Side-chain changes in a minibinder against an archaeal Toprim domain protein

The target was a Toprim domain-containing protein from Archaea.

Target sequence: MQDAKEKLDVLNHFIESLSSLTTEYCILVEGRKDMLSLKALGVSSKVLSLKSWKGSLISKLEEIEEPNLIVLTDLDEEGEYLASLIYRFLNGSKHVILEYRNMLKKRFKGELKGIEELPKLQSRLCRILKNVHCGSALTPDLTEP

Starting minibinder sequence: MERLKKAFLEMGPTFFAKFMLFLIEDLEKNGSAEERKKYAEELLKIFEEKRKKNPNSKMTKDEKKALEKLKKIISQ

This is the structural model for those sequences.
Amino acid sequence: MQDAKEKLDVLNHFIESLSSLTTEYCILVEGRKDMLSLKALGVSSKVLSLKSWKGSLISKLEEIEEPNLIVLTDLDEEGEYLASLIYRFLNGSKHVILEYRNMLKKRFKGELKGIEELPKLQSRLCRILKNVHCGSALTPDLTEP
Amino acid sequence: MERLKKAFLEMGPTFFAKFMLFLIEDLEKNGSAEERKKYAEELLKIFEEKRKKNPNSKMTKDEKKALEKLKKIISQ
Repeated sequence: MQDAKEKLDVLNHFIESLSSLTTEYCILVEGRKDMLSLKALGVSSKVLSLKSWKGSLISKLEEIEEPNLIVLTDLDEEGEYLASLIYRFLNGSKHVILEYRNMLKKRFKGELKGIEELPKLQSRLCRILKNVHCGSALTPDLTEP
Repeated sequence: MERLKKAFLEMGPTFFAKFMLFLIEDLEKNGSAEERKKYAEELLKIFEEKRKKNPNSKMTKDEKKALEKLKKIISQ
């Protein structure tokens, strides 16, 4: 219970941070589902889906204009290699930010394989907390008005 | 490409092979014919330069796979 509250707080801070970025920032995700998941969480900042462009990764990385890049590739082995490659390719000429991805990996290891799962994780954490901490919320999915 | 070349030359052998193969597979899947040939030739030059630094080392499985894929792309 306390663990779920801390995880939800971390996730909410993550969302808030990504929603307050200036136009000098770009969030890089692997696929369209990742981009849609961030939008579903309320992230309004610029998101680029690397697999949604036609063309090679090399060309795509060379075309990014924003000076600050938040890398949110999948949390699996391939996503780690991609994040490391993007960092090595672009860091120095750009500010490549790995801290958000690293935080997700550290705090949610074993619970997340990628960004597309975040809305489901948020819902699960909210449900856990409602069952324990909301008091009068008997069945949060009852709905209603 | 100059940044990518520098990064590859500074890498250890494990990451070099994996990142190289990652980019090659991306070229196969997503690159145009022009991109595939252009970048495969550039990646091959980087691969060869990396090998010159360590000419007596055995190629890893990933390095062998990367080299074969580069040759295939360039020959198309």

All structures and binding effects described here were computed, and experiments would be needed to confirm them.

The first trial, Met1Phe, ranked lower than the starting design, which remained the baseline. Like methionine, the phenylalanine at the binder's N-terminus lay against target Ile58, and its backbone added a hydrogen bond to target Glu62. Nearby binder residues gained contact with target Phe89, but Arg3 lost its hydrogen bond to target Asn91, Ala7 left target Arg88, and Phe15 left target Tyr81. The rigid ring may have disturbed more than it added.

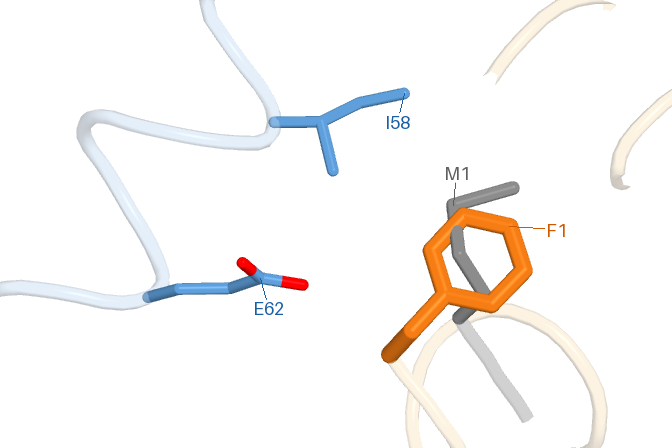
Met1Phe beside target Ile58 and Glu62, with the old side chain gray, the new one orange and target residues blue, as in all close-ups. Each close-up shows one of several predicted models, with close polar atoms joined by dashes; only those that persist from model to model count as bonds in the text.

With Met11Gln, Phe22Val and Asn30Met together, predicted binding was far weaker. Binder Met11, in a loop, had rested on target Arg88. In helix 2, Phe22 had covered target Leu57 and Leu82, while Asn30 only grazed the target. The variant could not be placed reliably, so reduced hydrophobic contact was a possible cause, but no single change could be blamed.

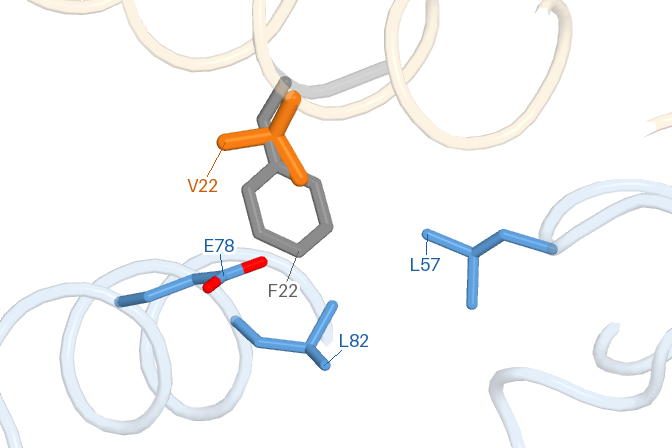
Phe22Val with target Leu57, Glu78 and Leu82.

Ala7Ile, in helix 1, was expected to hurt. Both side chains touched target Arg88, so the added bulk found no new partner, and binder Glu35 lost its hydrogen bond to target Ser56. The local contacts did not explain the result.

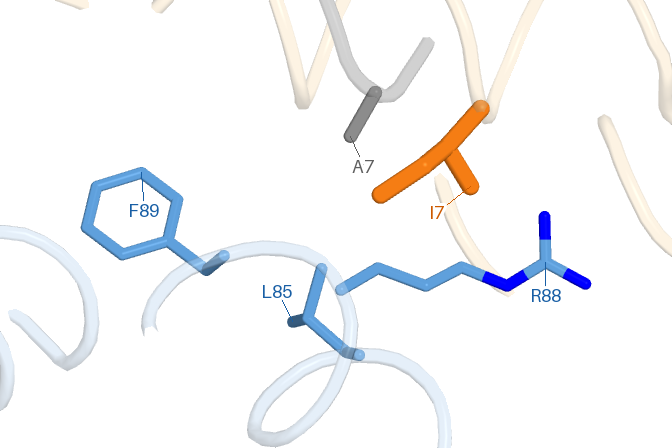
Ala7Ile with target Leu85, Arg88 and Phe89.

The fourth trial combined Arg3Gln, Phe22Tyr and Leu27Ser and ranked much lower, yielding no dependable model of the complex. In helix 1, binder Arg3 had lain on target Phe89 and hydrogen-bonded to target Ser93 and the Asn91 backbone, whereas Leu27 had only brushed target Ser56. Tyrosine may have brought a hydroxyl too near the target leucines that Phe22 had covered, although the effects could not be separated.

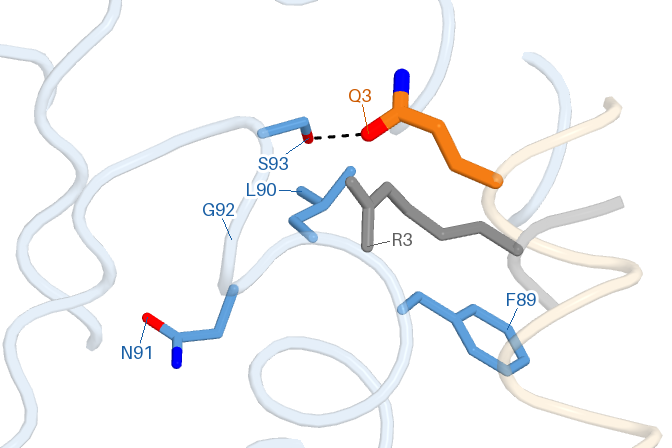
Arg3Gln with the target stretch from Phe89 to Ser93.

Gly31Pro, in the loop after helix 2, was predicted to impair binding. Glycine had lightly touched target Ser56, and proline instead grazed target Trp53. Binder Leu43 reached target Ile58, but Glu35 lost its hydrogen bonds to target Ser56 and Ser59. Proline restricts the backbone and may have altered the turn that positioned Glu35 in helix 3.

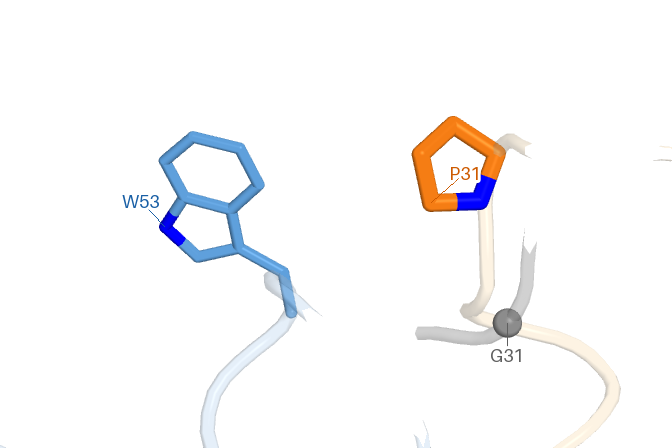
Gly31Pro near target Trp53, with the old binder laid onto the new pose.

Met1Arg, Arg3Asn and Leu4Ile together left the ranking about the same, and the baseline was kept. Binder Arg1 exchanged contact with target Ile58 for a salt bridge to target Glu62. Asn3 lacked the hydrogen bonds of arginine, and Ile4 kept target Phe89 but lost Ile58. Binder Ala7, Phe8 and Leu23 also met Phe89, so gains may have offset losses. The Arg3 hydrogen bonds appeared dispensable in this setting.

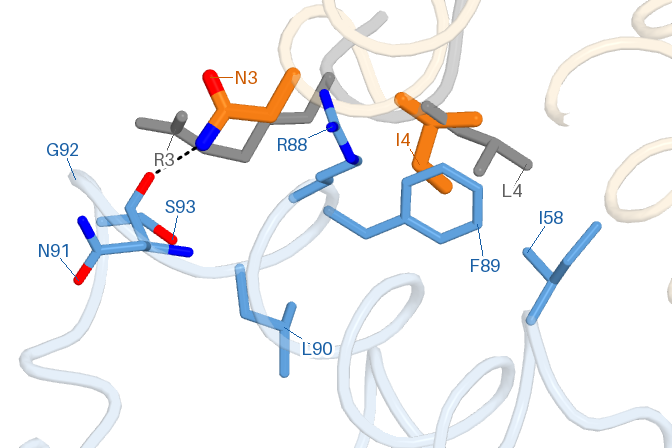
Arg3Asn and Leu4Ile with target Ile58 and the stretch from Arg88 to Ser93.

Predicted binding was weaker after Phe19Ile, Phe22Ile and Tyr39Lys. In helix 2, binder Ile19 retained target Tyr81 and Leu85 but gave up Ser84 and Arg88, while Ile22 moved from target Leu57 and Leu82 to Tyr81. In helix 3, Lys39 stayed on target Ile58 and formed a salt bridge with Glu62. That charge pair evidently did not make up for the combined cost of replacing the aromatic residues.

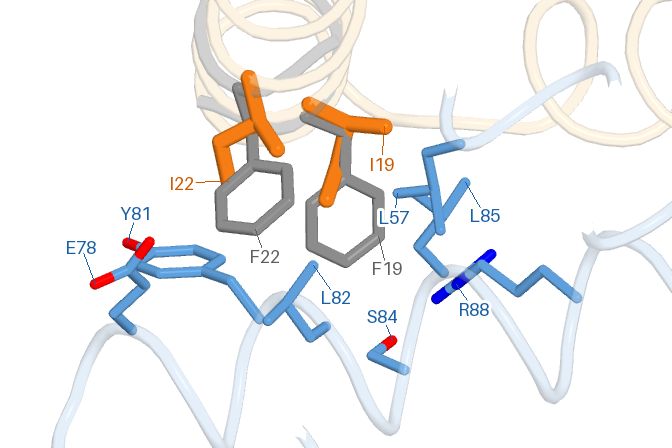
Phe19Ile and Phe22Ile with target Leu57, Tyr81, Leu82, Leu85 and neighboring residues.

The combination of Arg3Thr, Phe19Met and Leu23Asn ranked far lower and gave no trustworthy binding geometry. Besides replacing the binder's arginine at target Phe89 and its ring at target Tyr81, it removed a leucine nestled among target Leu57, Ile58 and Leu85. Burying a polar amide among such side chains is costly, which made Leu23Asn a plausible, though unisolated, cause.

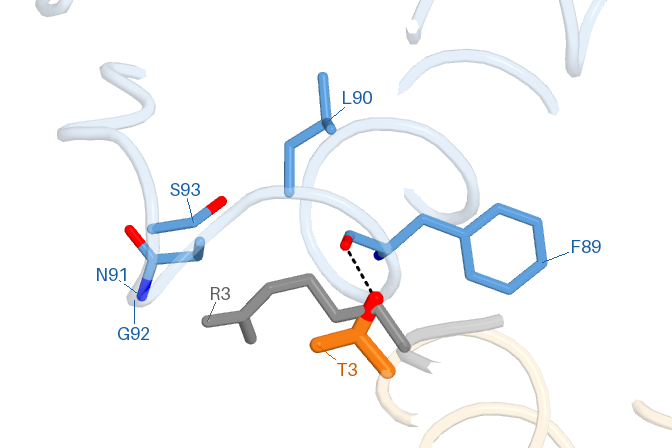
Arg3Thr with the target stretch from Phe89 to Ser93.

Phe15Lys, in helix 2, made little difference to predicted binding and was not adopted. Phenylalanine had contacted target Tyr81, whereas lysine lay along target Arg88, bringing like charges together. Binder Ala7 left Arg88 and Glu35 lost its bond to target Ser56, but Ala7, Phe8 and Met11 gained target Phe89, perhaps in compensation. An aromatic ring seemed unnecessary at position 15.

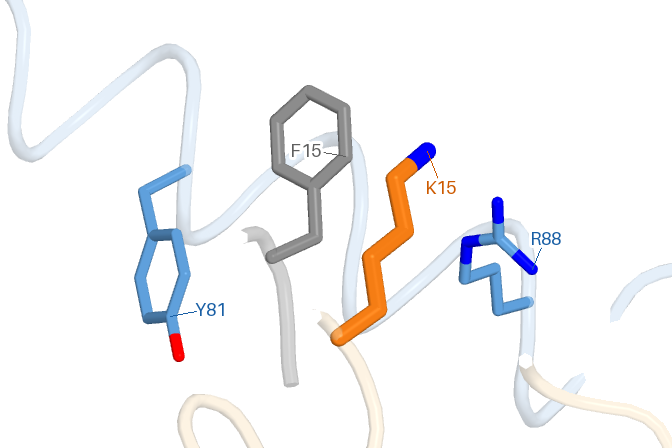
Phe15Lys with target Tyr81 and Arg88.

Glu10Ser, Phe15Leu and Phe19Val together were predicted to improve binding, and this variant became the baseline. Binder Glu10, in helix 1, had made no persistent contact, but serine hydrogen-bonded to target Arg88 through both its side chain and its backbone. Leu15 touched target Tyr81 and Ser84, Val19 kept Tyr81 and Leu85 while releasing Ser84 and Arg88, and binder Phe22 gained target Glu78. Smaller side chains may have let the binder settle against this target helix, though the credit belonged to the set.

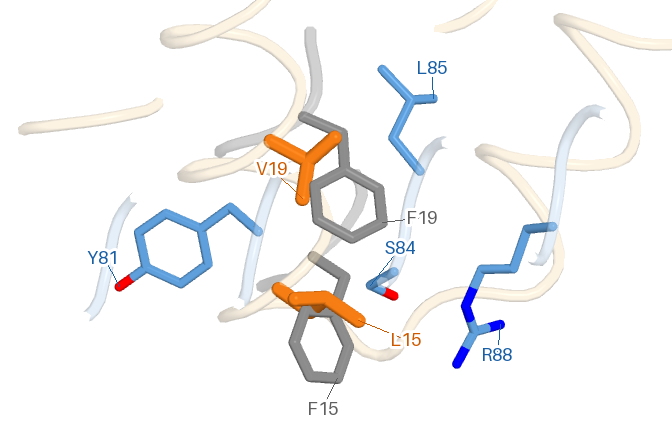
Phe19Val and Phe15Leu with target Tyr81, Ser84, Leu85 and Arg88.

Asp26Ser, in helix 2, ranked far below the new baseline. The binder's aspartate had sat against target Ser56 and Leu57 and accepted a hydrogen bond from the Leu57 backbone. With serine, the complex could not be modelled with confidence. A carboxylate suits an exposed backbone NH at the start of a helix, and serine was probably too short to substitute.

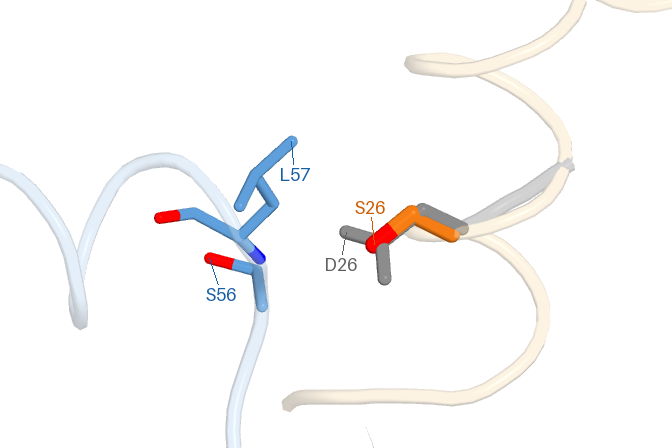
Asp26Ser with target Ser56 and Leu57, the variant laid onto the earlier design's pose.

Asp26His was expected to hurt greatly as well. Histidine touched target Leu57 but made no hydrogen bond to its backbone. Binder Glu35 lost its bond to target Ser56, and Tyr39 slid from target Ile58 to Ser56. Since both a smaller and a larger polar residue fared poorly, the particular shape and charge of aspartate probably anchored this region.

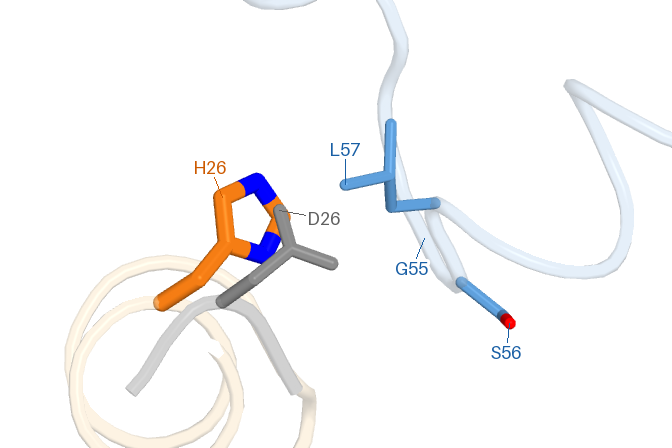
Asp26His with target Gly55, Ser56 and Leu57.

Phe22Ile alone ranked higher and was carried into the baseline. The binder's ring had been lying on target Glu78 and Leu82. Isoleucine kept Glu78 and exchanged Leu82 for Tyr81, while binder Tyr39 gained a hydrogen bond to target Ser59. The compact side chain may have seated helix 2 better. The same change had belonged to the lower-ranked seventh trial, so either its companions were responsible there or its benefit depended on the reshaped neighbors.

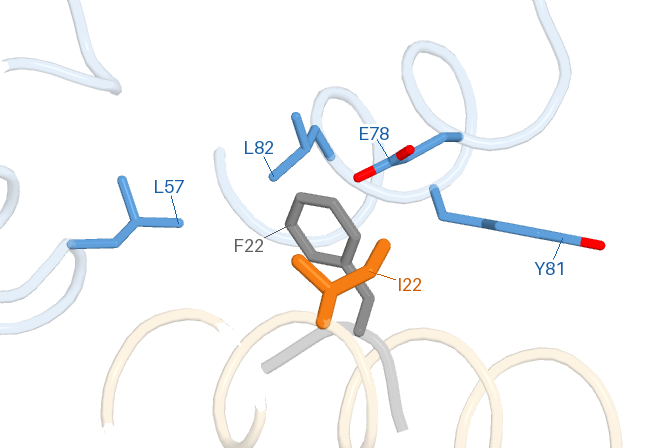
Phe22Ile with target Leu57, Glu78, Tyr81 and Leu82.

Lys58Pro left predicted binding essentially unchanged and was not retained. Neither residue at this binder loop position made lasting contact with the target, consistent with proline being tolerated away from the interface.

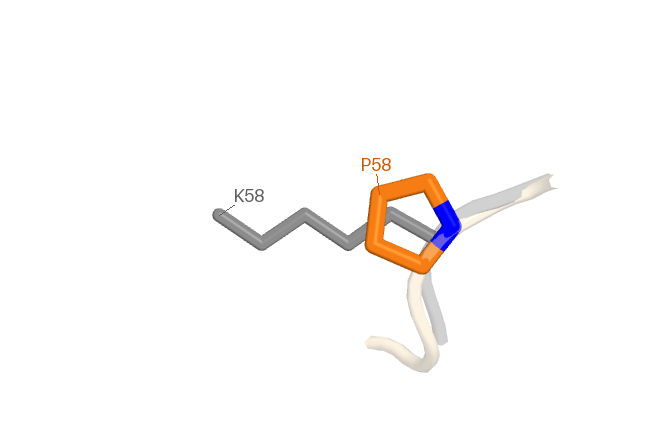
Lys58Pro, with no target residue close enough to be drawn.

Leu27Phe, in helix 2, was predicted to impair binding. Leucine had only skimmed target Ser56, and phenylalanine made no stable target contact, yet binder Glu35 and Tyr39 both lost their hydrogen bonds to target Ser59. The ring may have acted indirectly, by displacing helix 3.

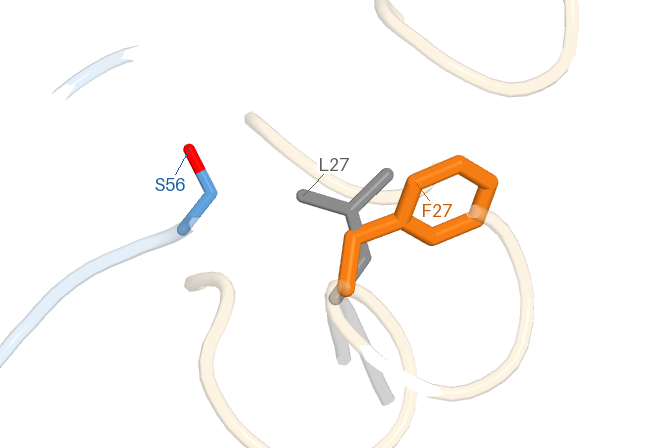
Leu27Phe near target Ser56.

With Glu41Gln the ranking was about level, and the baseline stood. This helix 3 position did not engage the target before or after the change, so its negative charge apparently mattered little.

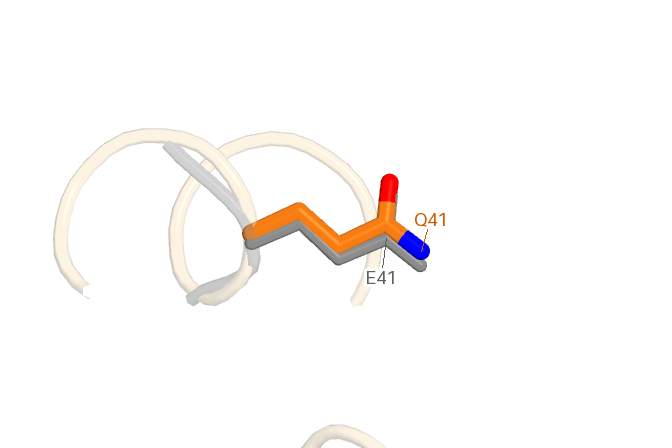
Glu41Gln, with no target residue near enough to be drawn.

Leu4Val, Met11Lys and Lys18Gln together ranked lower. The binder shifted on the target, and Val4 met target Glu62 in place of the Ile58 and Phe89 that leucine had bridged. Lys11, no longer packed against target Arg88, lay on Phe89 and hydrogen-bonded to the backbone of both. Gln18 lost target Tyr81 and scarcely reached Arg88. Binder Arg3 found backbone partners at target Glu62 and Ile64 but left Phe89, and Ser10 lost its backbone bond to Arg88. The new polar contacts seemed a poor exchange for the earlier packing.

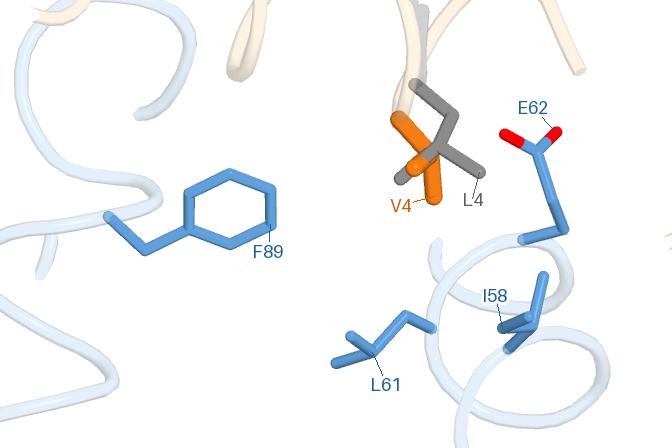
Leu4Val with target Ile58, Leu61, Glu62 and Phe89, the old binder laid onto the new pose.

Leu4Met had no appreciable effect on predicted binding and was not kept. Methionine spanned target Ile58 and Phe89 as leucine had, suggesting that either had enough hydrophobic reach. Binder Phe8 and Leu23 gained Phe89, while Ser10 lost its backbone bond to target Arg88, Leu15 left target Ser84, and Val19 left target Tyr81.

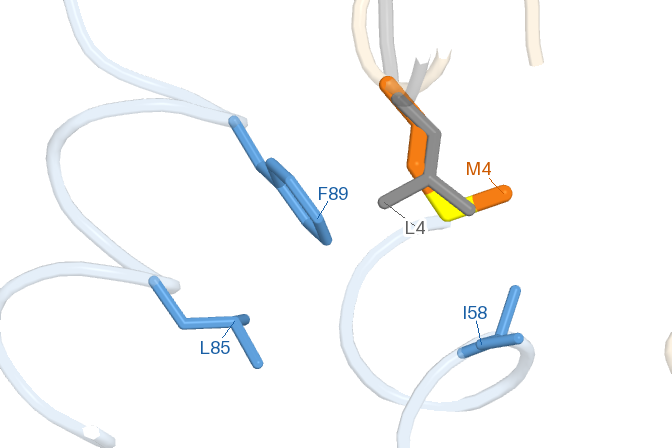
Leu4Met with target Ile58, Leu85 and Phe89.

The best design overall carried Glu10Ser, Phe15Leu, Phe19Val and Phe22Ile. It ranked far higher than the starting design, and its interface was predicted with confidence.

Final sequence: MERLKKAFLSMGPTLFAKVMLILIEDLEKNGSAEERKKYAEELLKIFEEKRKKNPNSKMTKDEKKALEKLKKIISQ

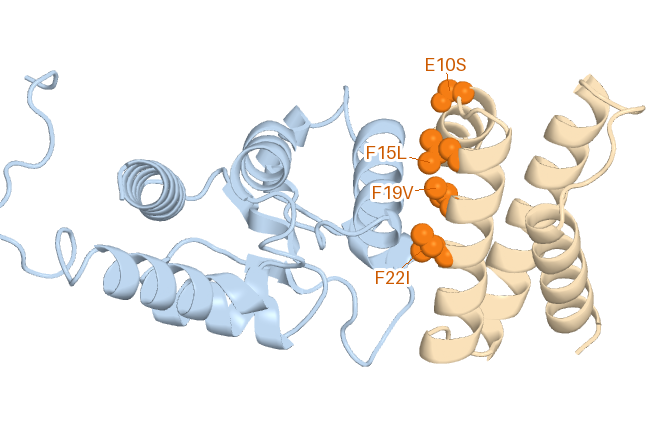
The whole final complex, with the target pale blue, the binder pale orange and side chains that differ from the start as orange spheres.

Taken together, the predictions favored a hydrophobic center with polar anchors at its edges. The clearest requirement was binder Asp26, bonded to the target's Leu57 backbone, supported by binder Glu35 at target Ser56 and Ser59 and by Tyr39 at Ile58 and Ser59. Binder Leu23 filled the space among target Leu57, Ile58 and Leu85, and leucine or methionine at position 4 bridged target Ile58 and Phe89. Along the target helix bearing Tyr81, the predictions preferred aliphatic Leu15, Val19 and Ile22 to the original phenylalanines, with binder Lys18 also resting on Tyr81. Binder Ala7, Ser10 and Met11 surrounded target Arg88. Of the retained changes, only Phe22Ile was tested alone.

The predictions disfavored serine or histidine at binder position 26, phenylalanine at 1 or 27, isoleucine at 7 and proline at 31. Less certainly, because the evidence came from combined changes, they argued against a polar residue at 23 or a short one at 4, and salt bridges to target Glu62 brought no evident gain.